# Mutating a nanobody against a Deinococcus PadR-like regulator

The target is a PadR-like family transcriptional regulator from Deinococcus.

Target sequence: MPPRMTPQTIAVLLALAQDFDHDHYGFDLLRQTGLQSGTVYPALIRLETHGLVRHFWEEIDPTQAGRPRRRLYRLTASGIELARQLQGRQTGQGVGALA

Starting nanobody, numbered sequentially along the chain: DVQLVESGGGLVQPGGSLRLSCAYSGSSFRILKIDWYRQAPGKERELVAGIILDDDIYADSTNYADSVKGRFTISRDSAKNTVYLQMNSLKPEDTAVYYCNAFAVEDDEPYDYWGQGTQVTVSS

Predicted structure:
């Protein structure tokens, strides 16, 4: 069964897809999407429970860094595929291919 | 701060059942999701099951590790501020300390909270 995708959840997915080879903090996604944390983090949870995103904790020493470890996020293979599918629909709607 | 208290662990024979409870408390917090993790001796802590507590997300609110699908069921009772993990058809490889994790937002910041753990031992 495909996951239900709100526009805000799609925006978070596509933000991750802009650089899918790297791990992203949630606050980077807040900046990229312009969405509030009360929207971004629920969207990340929904994406994760559908197997489209995975989280893990950053590898820092909290004492040395002076802060707790934060969650990092990355698209799974399924998440990348869905993002490409959604991006193909957007780019095919009225703009020819340009370099 | 969110406080989490696990209970319901114990010793059970293979094929048996246990129900774990994670009682959560705290004010001024929006708990988005509660997960159960487990850690066997010499192994990394692994996700077992999760349940979304945020009422704005309805369908597909639960997720499971492949190794427990069909045997474990996660559920919530909001009136009791408790999340349950019903574990059926238990196997020796399910032996581990089980931890409850809450992912919450307070003052526009995300936090992870953990319980103390409860031991589950499956042996004949």
């Amino acid at each position: 069964m495909p996951p239900r995708m709100t526009p805000q959840t799609i925006a978070v997915l596509l933000a991750l897809a802009q650089d899918f080879d790297h791990d992203h903090y949630g606050f980077d996604l807040l900046r990229q999407t312009g969405l509030q944390s009360g929207t971004v983090y629920p969207a990340l949870i929904r994406l994760e429970t559908h197997g489209l995103v995975r989280h893990f904790w950053e590898e820092i020493d909290p004492t040395q860094a002076g802060r707790p470890r934060r969650r990092l996020y990355r698209l799974t293979a399924s998440g990348i595929e869905l993002a490409r599918q959604l991006q193909g629909r957007q780019t095919g709607q009225g703009v020819g291919a340009l370099a | 701060d969110v406080q989490l208290v696990e209970s319901g662990g114990g010793l059970v024979q293979p094929g048996g059942s246990l129900r774990l409870s994670c009682a959560y408390s705290g004010s001024s917090f929006r708990i988005l999701k509660i997960d159960w993790y487990r850690q066997a001796p010499g192994k990394e802590r692994e996700l077992v099951a999760g349940i979304i507590l945020d009422d704005d997300i309805y369908a597909d609110s639960t997720n499971y590790a492949d190794s427990v699908k069909g045997r474990f069921t996660i559920s919530r009772d909001s009136a009791k501020n408790t999340v349950y993990l019903q574990m059926n058809s238990l196997k020796p490889e399910d032996t581990a300390v089980y931890y409850c994790n809450a992912f919450a937002v307070e003052d526009d910041e995300p936090y992870d909270y953990w319980g103390q753990g409860t031991q589950v031992t499956v042996s004949s």

All structures and binding effects described here are computed rather than measured.

## Isoleucine at 110, glutamine at 112

Isoleucine in place of Pro110 and glutamine in place of Asp112, both in the binder's CDR3, are predicted to make it bind much worse. In the starting design, Pro110 rests against target Tyr41, while Asp112 hydrogen-bonds to target Trp57 and forms a salt bridge with Arg71. The candidate cannot be placed reliably on the target. Losing the charge is a plausible cause, but neither mutation is tested alone, and both are dropped.

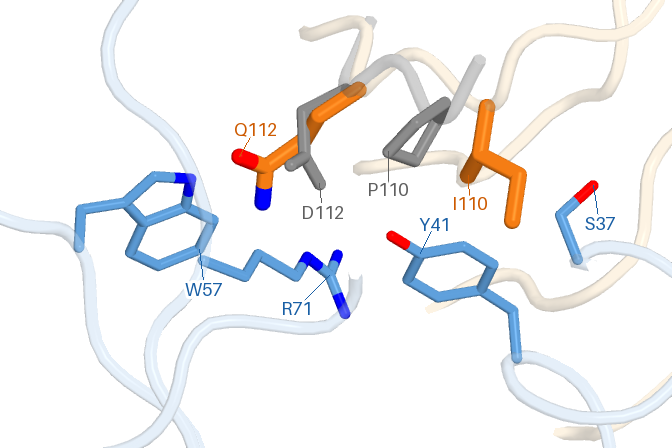
Ile110 and Gln112, overlaid on the earlier pose near target Tyr41, Trp57 and Arg71, with old side chains gray, new ones orange and target residues blue. In every panel, a dashed line is a polar contact in that particular model; only those that persist from model to model count as bonds in the text.

## Arginine at 108

With arginine in place of Asp108 in CDR3, the candidate wins on predicted affinity against the starting design. The aspartate's hydrogen bond to target Ser37 gives way to glancing contact with Ser37 and Tyr41. In CDR2, binder Asp55 gains a salt bridge to target Arg46, while Ile57 leaves target Pro42, so the benefit may be indirect. This candidate becomes the current lead.

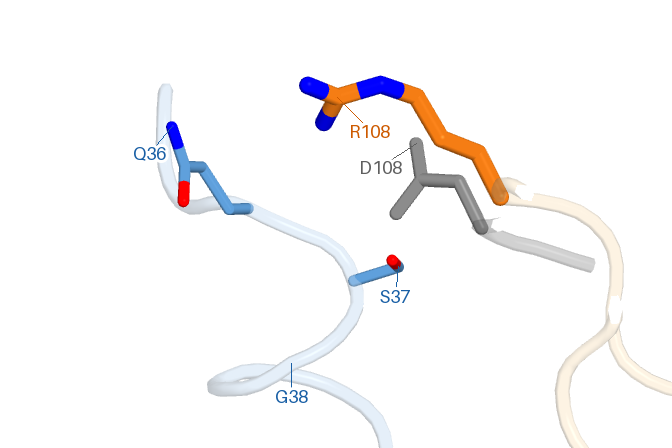
Arginine in place of Asp108, beside target Gln36, Ser37 and Gly38.

## Leucine at 103

With leucine in place of Phe103 in CDR3, the modelled interaction loses much of the current lead's strength. The phenyl ring meets target Tyr41, Ile45 and Arg71, whereas leucine misses Tyr41. The binder shifts, losing its Asp55 salt bridge and the contacts of its Tyr58 with target Arg4 and His50. A broad ring may help set the binder's position, and Phe103 stays.

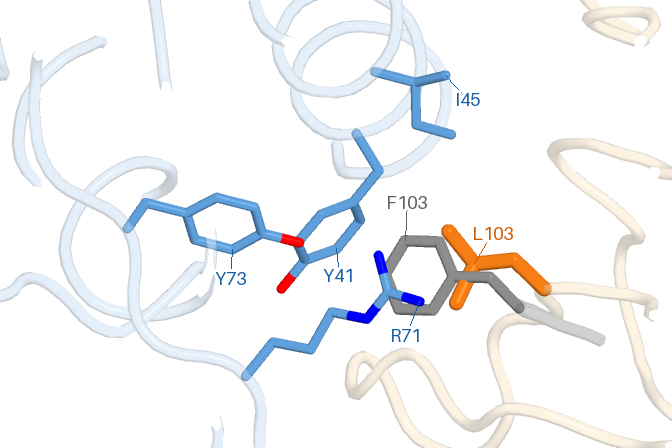
Leucine in place of Phe103, among target Tyr41, Ile45, Arg71 and Tyr73.

## Asparagine at 30

The mutant with asparagine in place of Arg30 in CDR1 is expected to bind far less avidly than the current lead. The arginine only grazes target Gly38, and asparagine finds no lasting partner. Binder Tyr58 again loses target Arg4 and His50. The small local change does not explain so large a loss, but the arginine is kept.

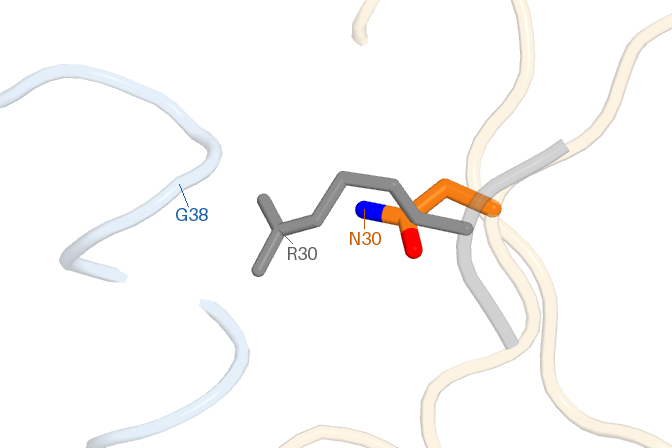
Asparagine in place of Arg30, near target Gly38.

## Histidine at 32, alanine at 57, lysine at 108

Histidine in place of Leu32, alanine in place of Ile57 and lysine in place of Arg108 are together predicted to weaken binding sharply. No dependable binding arrangement emerges. Leu32, in CDR1, lies against target Tyr41, Pro42 and Ile45, while the other two binder residues make little contact. A polar histidine on that nonpolar patch is the likeliest culprit, though unproven, and all three mutations are discarded.

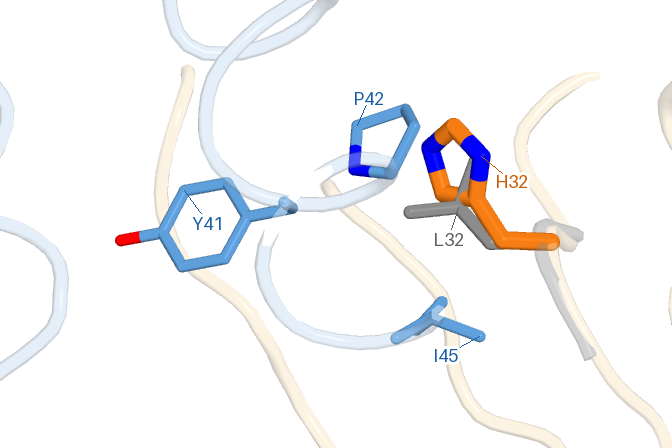
Histidine in place of Leu32, overlaid on the earlier pose beside target Tyr41, Pro42 and Ile45.

## Tyrosine at 112

Against the current lead, the candidate with tyrosine in place of Asp112 loses heavily on computed affinity. Its position on the target is uncertain. Like glutamine earlier, tyrosine is neutral and cannot replace the salt bridge to target Arg71, and its bulk may also crowd Trp57. The site appears to suit a compact acid, so Asp112 remains.

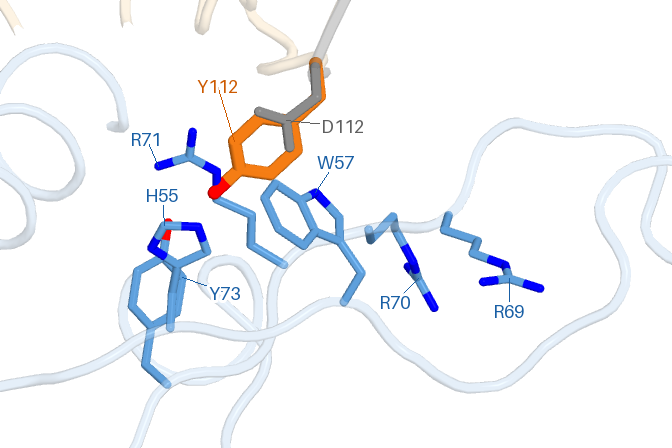
Tyrosine in place of Asp112, overlaid on the earlier pose near target Trp57, Arg69 and Arg71.

## Valine at 111

With valine in place of Tyr111 in CDR3, the predicted interaction keeps roughly the strength of the current lead. The ring's contact with target Pro68 disappears, while binder Asn101 gains a hydrogen bond to target Arg71. Either these changes offset each other or the ring contributes little at this stage. The mutation is not adopted.

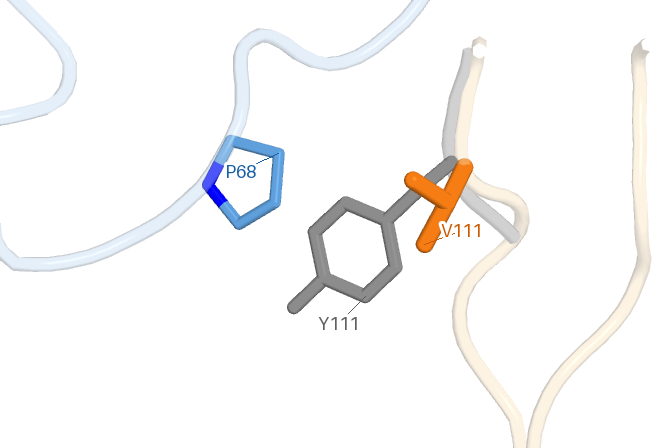
Valine in place of Tyr111, near target Pro68.

## Proline at 58, aspartate at 108

The mutant with proline in place of Tyr58 and aspartate in place of Arg108 is expected to bind less avidly than the current lead. Tyr58 lies against target Arg46 and His50 and hydrogen-bonds to the backbone of Arg4, whereas proline merely brushes Arg46. Asp108 recovers its bond to target Ser37, but the binder's Asp55 salt bridge goes. Either mutation could be responsible, and neither is kept.

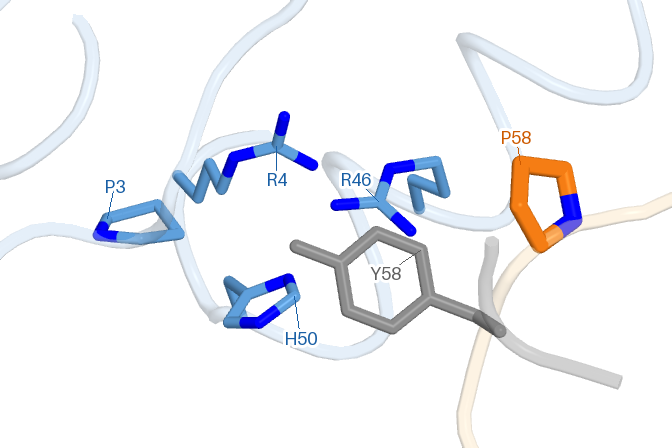
Proline in place of Tyr58, with target Pro3, Arg4, Arg46 and His50.

## Phenylalanine at 105 and 111

Phenylalanine in place of both Val105 and Tyr111 in CDR3 is predicted to make the nanobody bind better. Valine hardly reaches target Ser37, but the larger ring settles against Ser37 and Tyr41. Phe111 preserves the contact with target Pro68, and binder Glu109 now leans on target Arg70. Fuller coverage by Phe105 may explain the gain, although it is not tested separately. Both mutations enter the current lead.

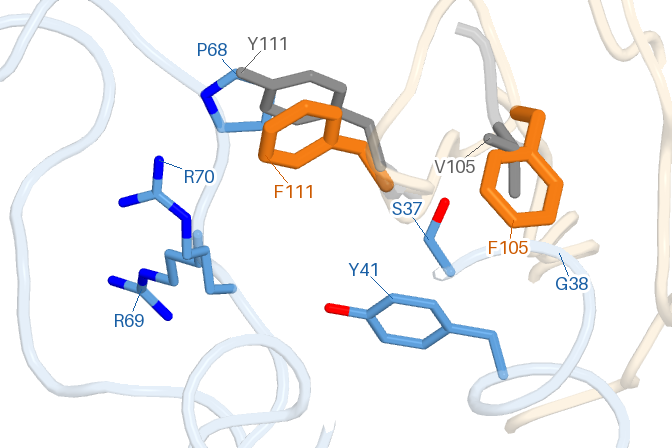
Phe105 and Phe111, with target Ser37, Gly38, Tyr41 and Pro68 to Arg70.

## Arginine at 33, aspartate at 109, serine at 110

A candidate with arginine in place of Lys33, aspartate in place of Glu109 and serine in place of Pro110 beats the current lead on predicted affinity. Each keeps its target partner: Arg33 in CDR1 touches Ile45, Asp109 pairs with Arg70, and Ser110 meets Tyr41. Elsewhere, binder Tyr58 trades its hydrogen bond to target Arg4 for one to His50, Phe105 reaches target Gly38, and contacts with target Thr49 lapse. The contacts single out no mutation, and all three are carried forward.

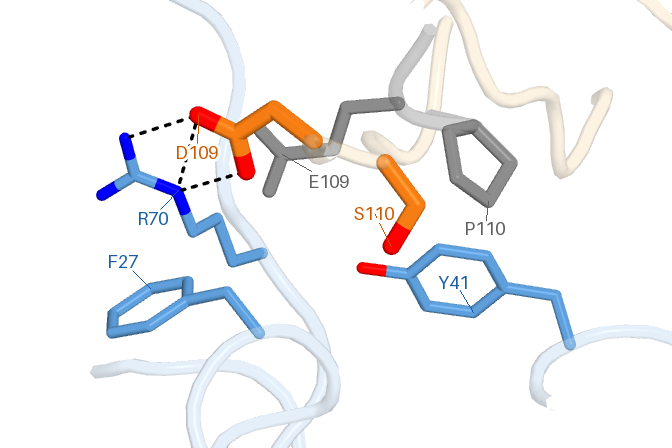
Asp109 and Ser110, near target Phe27, Tyr41 and Arg70.

## Asparagine at 105, threonine at 109, arginine at 113

With asparagine in place of Phe105, threonine in place of Asp109 and arginine in place of Tyr113, the modelled interaction weakens greatly. Asn105 hydrogen-bonds to target Ser37 but gives up the ring's contacts with Gly38 and Tyr41. Thr109 loses the salt bridge to target Arg70, and Arg113 abandons Pro68, perhaps repelled by that arginine-rich loop. Any of these could matter, and the current lead stands.

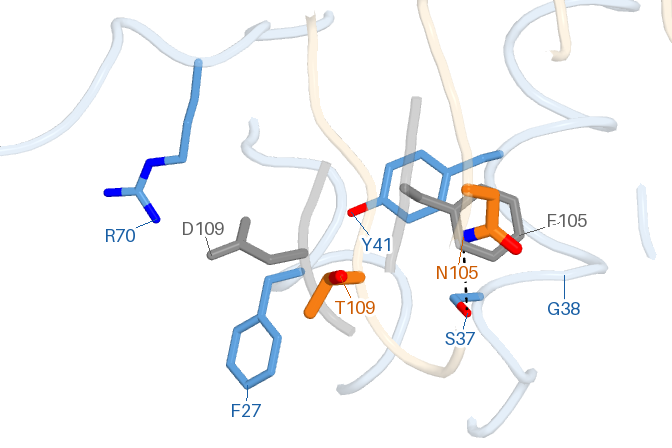
Asn105 and Thr109, with target Ser37, Gly38, Tyr41 and Arg70.

## Tyrosine at 107

The mutant with tyrosine in place of Asp107 in CDR3 is expected to bind about as well as the current lead. Both residues make a backbone hydrogen bond with target Ser37, which probably explains why such different side chains are tolerated. Asp107 is retained.

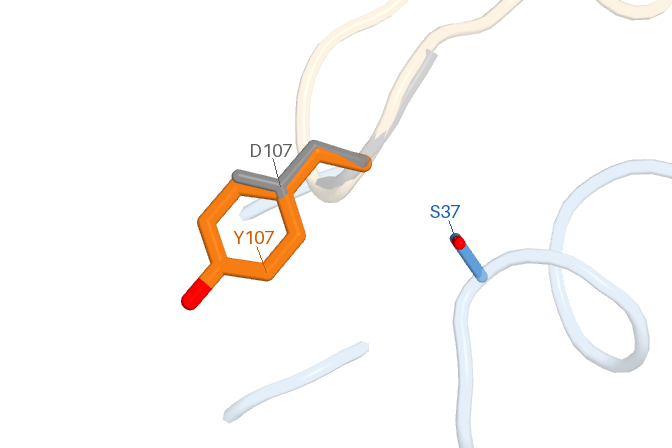
Tyrosine in place of Asp107, beside target Ser37.

## Phenylalanine at 108, glutamate at 110

Phenylalanine in place of Arg108 and glutamate in place of Ser110 are predicted to make binding much worse. Phe108 keeps the contact with target Leu30 and the backbone hydrogen bond with Tyr41 that arginine makes in the current lead. Glu110 even adds a bond to target Tyr73. The local contacts thus offer no explanation, although binder Asp55 loses its salt bridge to target Arg46. Both mutations are dropped.

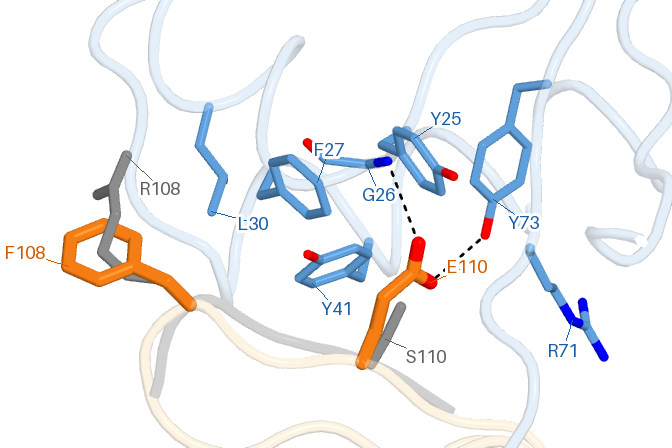
Phe108 and Glu110, near target Phe27, Leu30, Tyr41 and Tyr73.

## Leucine at 111

With leucine in place of Phe111, the candidate falls far behind the current lead on computed affinity. The ring now spans target Arg67, Pro68 and Arg70, while leucine reaches only Pro68. Valine's earlier tolerance here came when the ring touched Pro68 alone, which suggests that the position has grown more important as its contacts have spread. Phe111 stays.

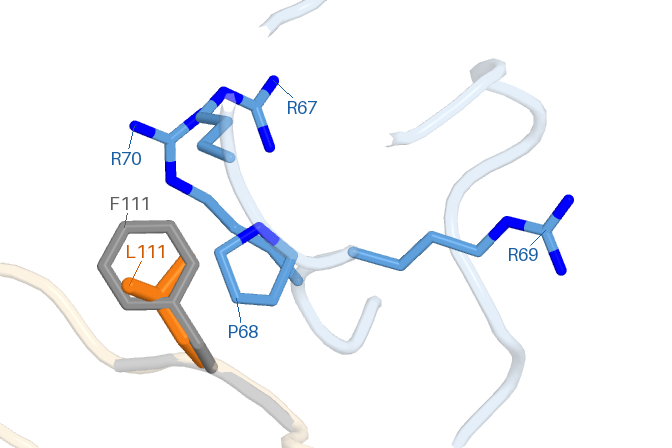
Leucine in place of Phe111, along target Arg67, Pro68, Arg69 and Arg70.

## Glutamine at 103

With glutamine in place of Phe103, the predicted interaction loses strength against the current lead. The amide hydrogen-bonds to target Arg71 and Tyr73, but both it and binder Arg33 lose touch with target Ile45. The new polar bonds apparently do not repay the loss of the ring, and the mutation is set aside.

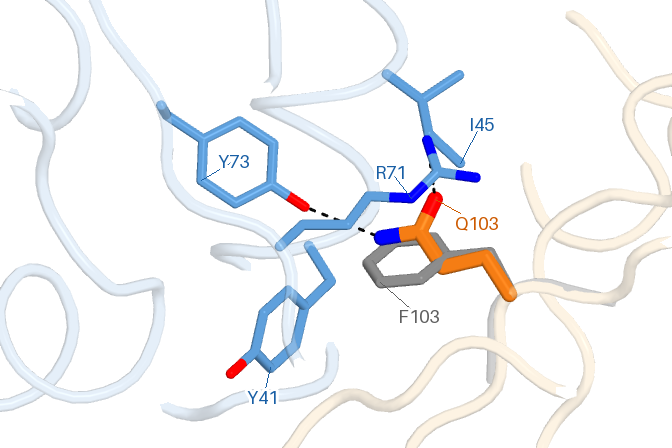
Glutamine in place of Phe103, among target Tyr41, Ile45, Arg71 and Tyr73.

## Methionine at 103, valine at 105

The mutant with methionine in place of Phe103 and valine in place of Phe105 is expected to bind less avidly than the current lead. Methionine keeps target Ile45 and Arg71 and adds Tyr41, but valine uncovers Ser37 and Gly38. Binder Asp55 and Tyr58 also let go of target Arg46. The loss cannot be assigned to either mutation, and both rings are retained.

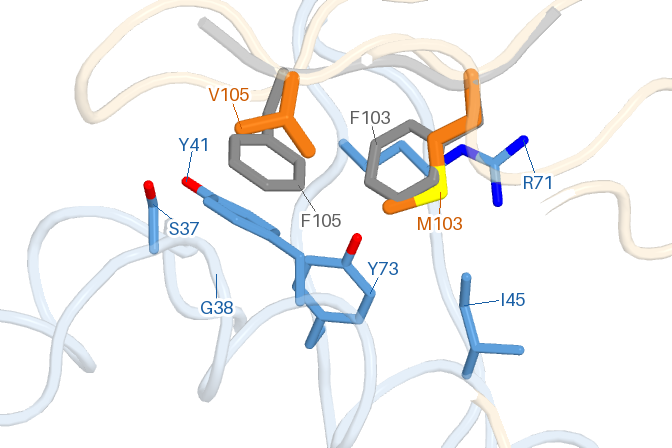
Met103 and Val105, with target Ser37, Gly38, Tyr41, Ile45 and Arg71.

## Tyrosine at 55, methionine at 108, leucine at 111

Tyrosine in place of Asp55, methionine in place of Arg108 and leucine in place of Phe111 are predicted to weaken binding greatly. Tyr55 forfeits the salt bridge to target Arg46, and Leu111 again misses Arg67 and Arg70, while Met108 preserves arginine's contacts. Leu111 alone already causes a large predicted loss, so the cost of the other mutations is unclear. None is kept.

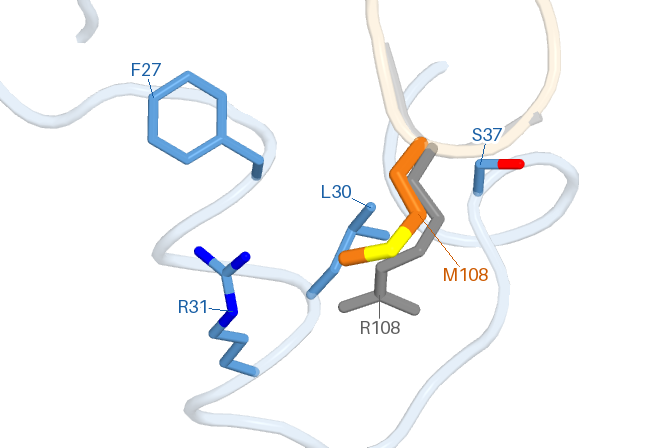
Methionine in place of Arg108, near target Phe27, Leu30, Arg31 and Ser37.

## What the target favors

The best design carries Arg33, Phe105, Arg108, Asp109, Ser110 and Phe111. It is predicted to bind far better than the starting nanobody, with a confidently modelled interface.

Final sequence: DVQLVESGGGLVQPGGSLRLSCAYSGSSFRILRIDWYRQAPGKERELVAGIILDDDIYADSTNYADSVKGRFTISRDSAKNTVYLQMNSLKPEDTAVYYCNAFAFEDRDSFDYWGQGTQVTVSS

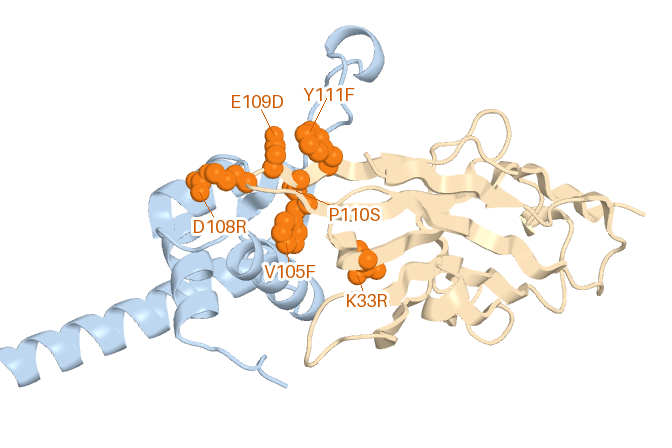
The final complex, with the target pale blue, the binder pale orange and the mutated side chains as orange spheres.

The predictions favor nonpolar cover over the target's helical surface around Tyr41 and Ile45, supplied by binder Leu32 and the rings of Phe103 and Phe105. They also favor a ring at binder position 111, against the target loop from Arg67 to Arg70. Binder Tyr58 covers target Arg46 and His50, while framework Tyr37 and Trp114 rest against target Trp57.

The target's arginines appear to want acidic partners: binder Asp112 for Arg71, Asp109 for Arg70 and Asp55 for Arg46. Only Asp112 is replaced on its own, so its case is the clearest. Arginine is preferred at binder positions 30 and 108, for reasons their direct contacts leave unclear, while position 107 accepts either aspartate or tyrosine.

The predictions argue against neutralizing those acids or exchanging the final design's interface rings for smaller or polar side chains, even when the exchange brings new hydrogen bonds.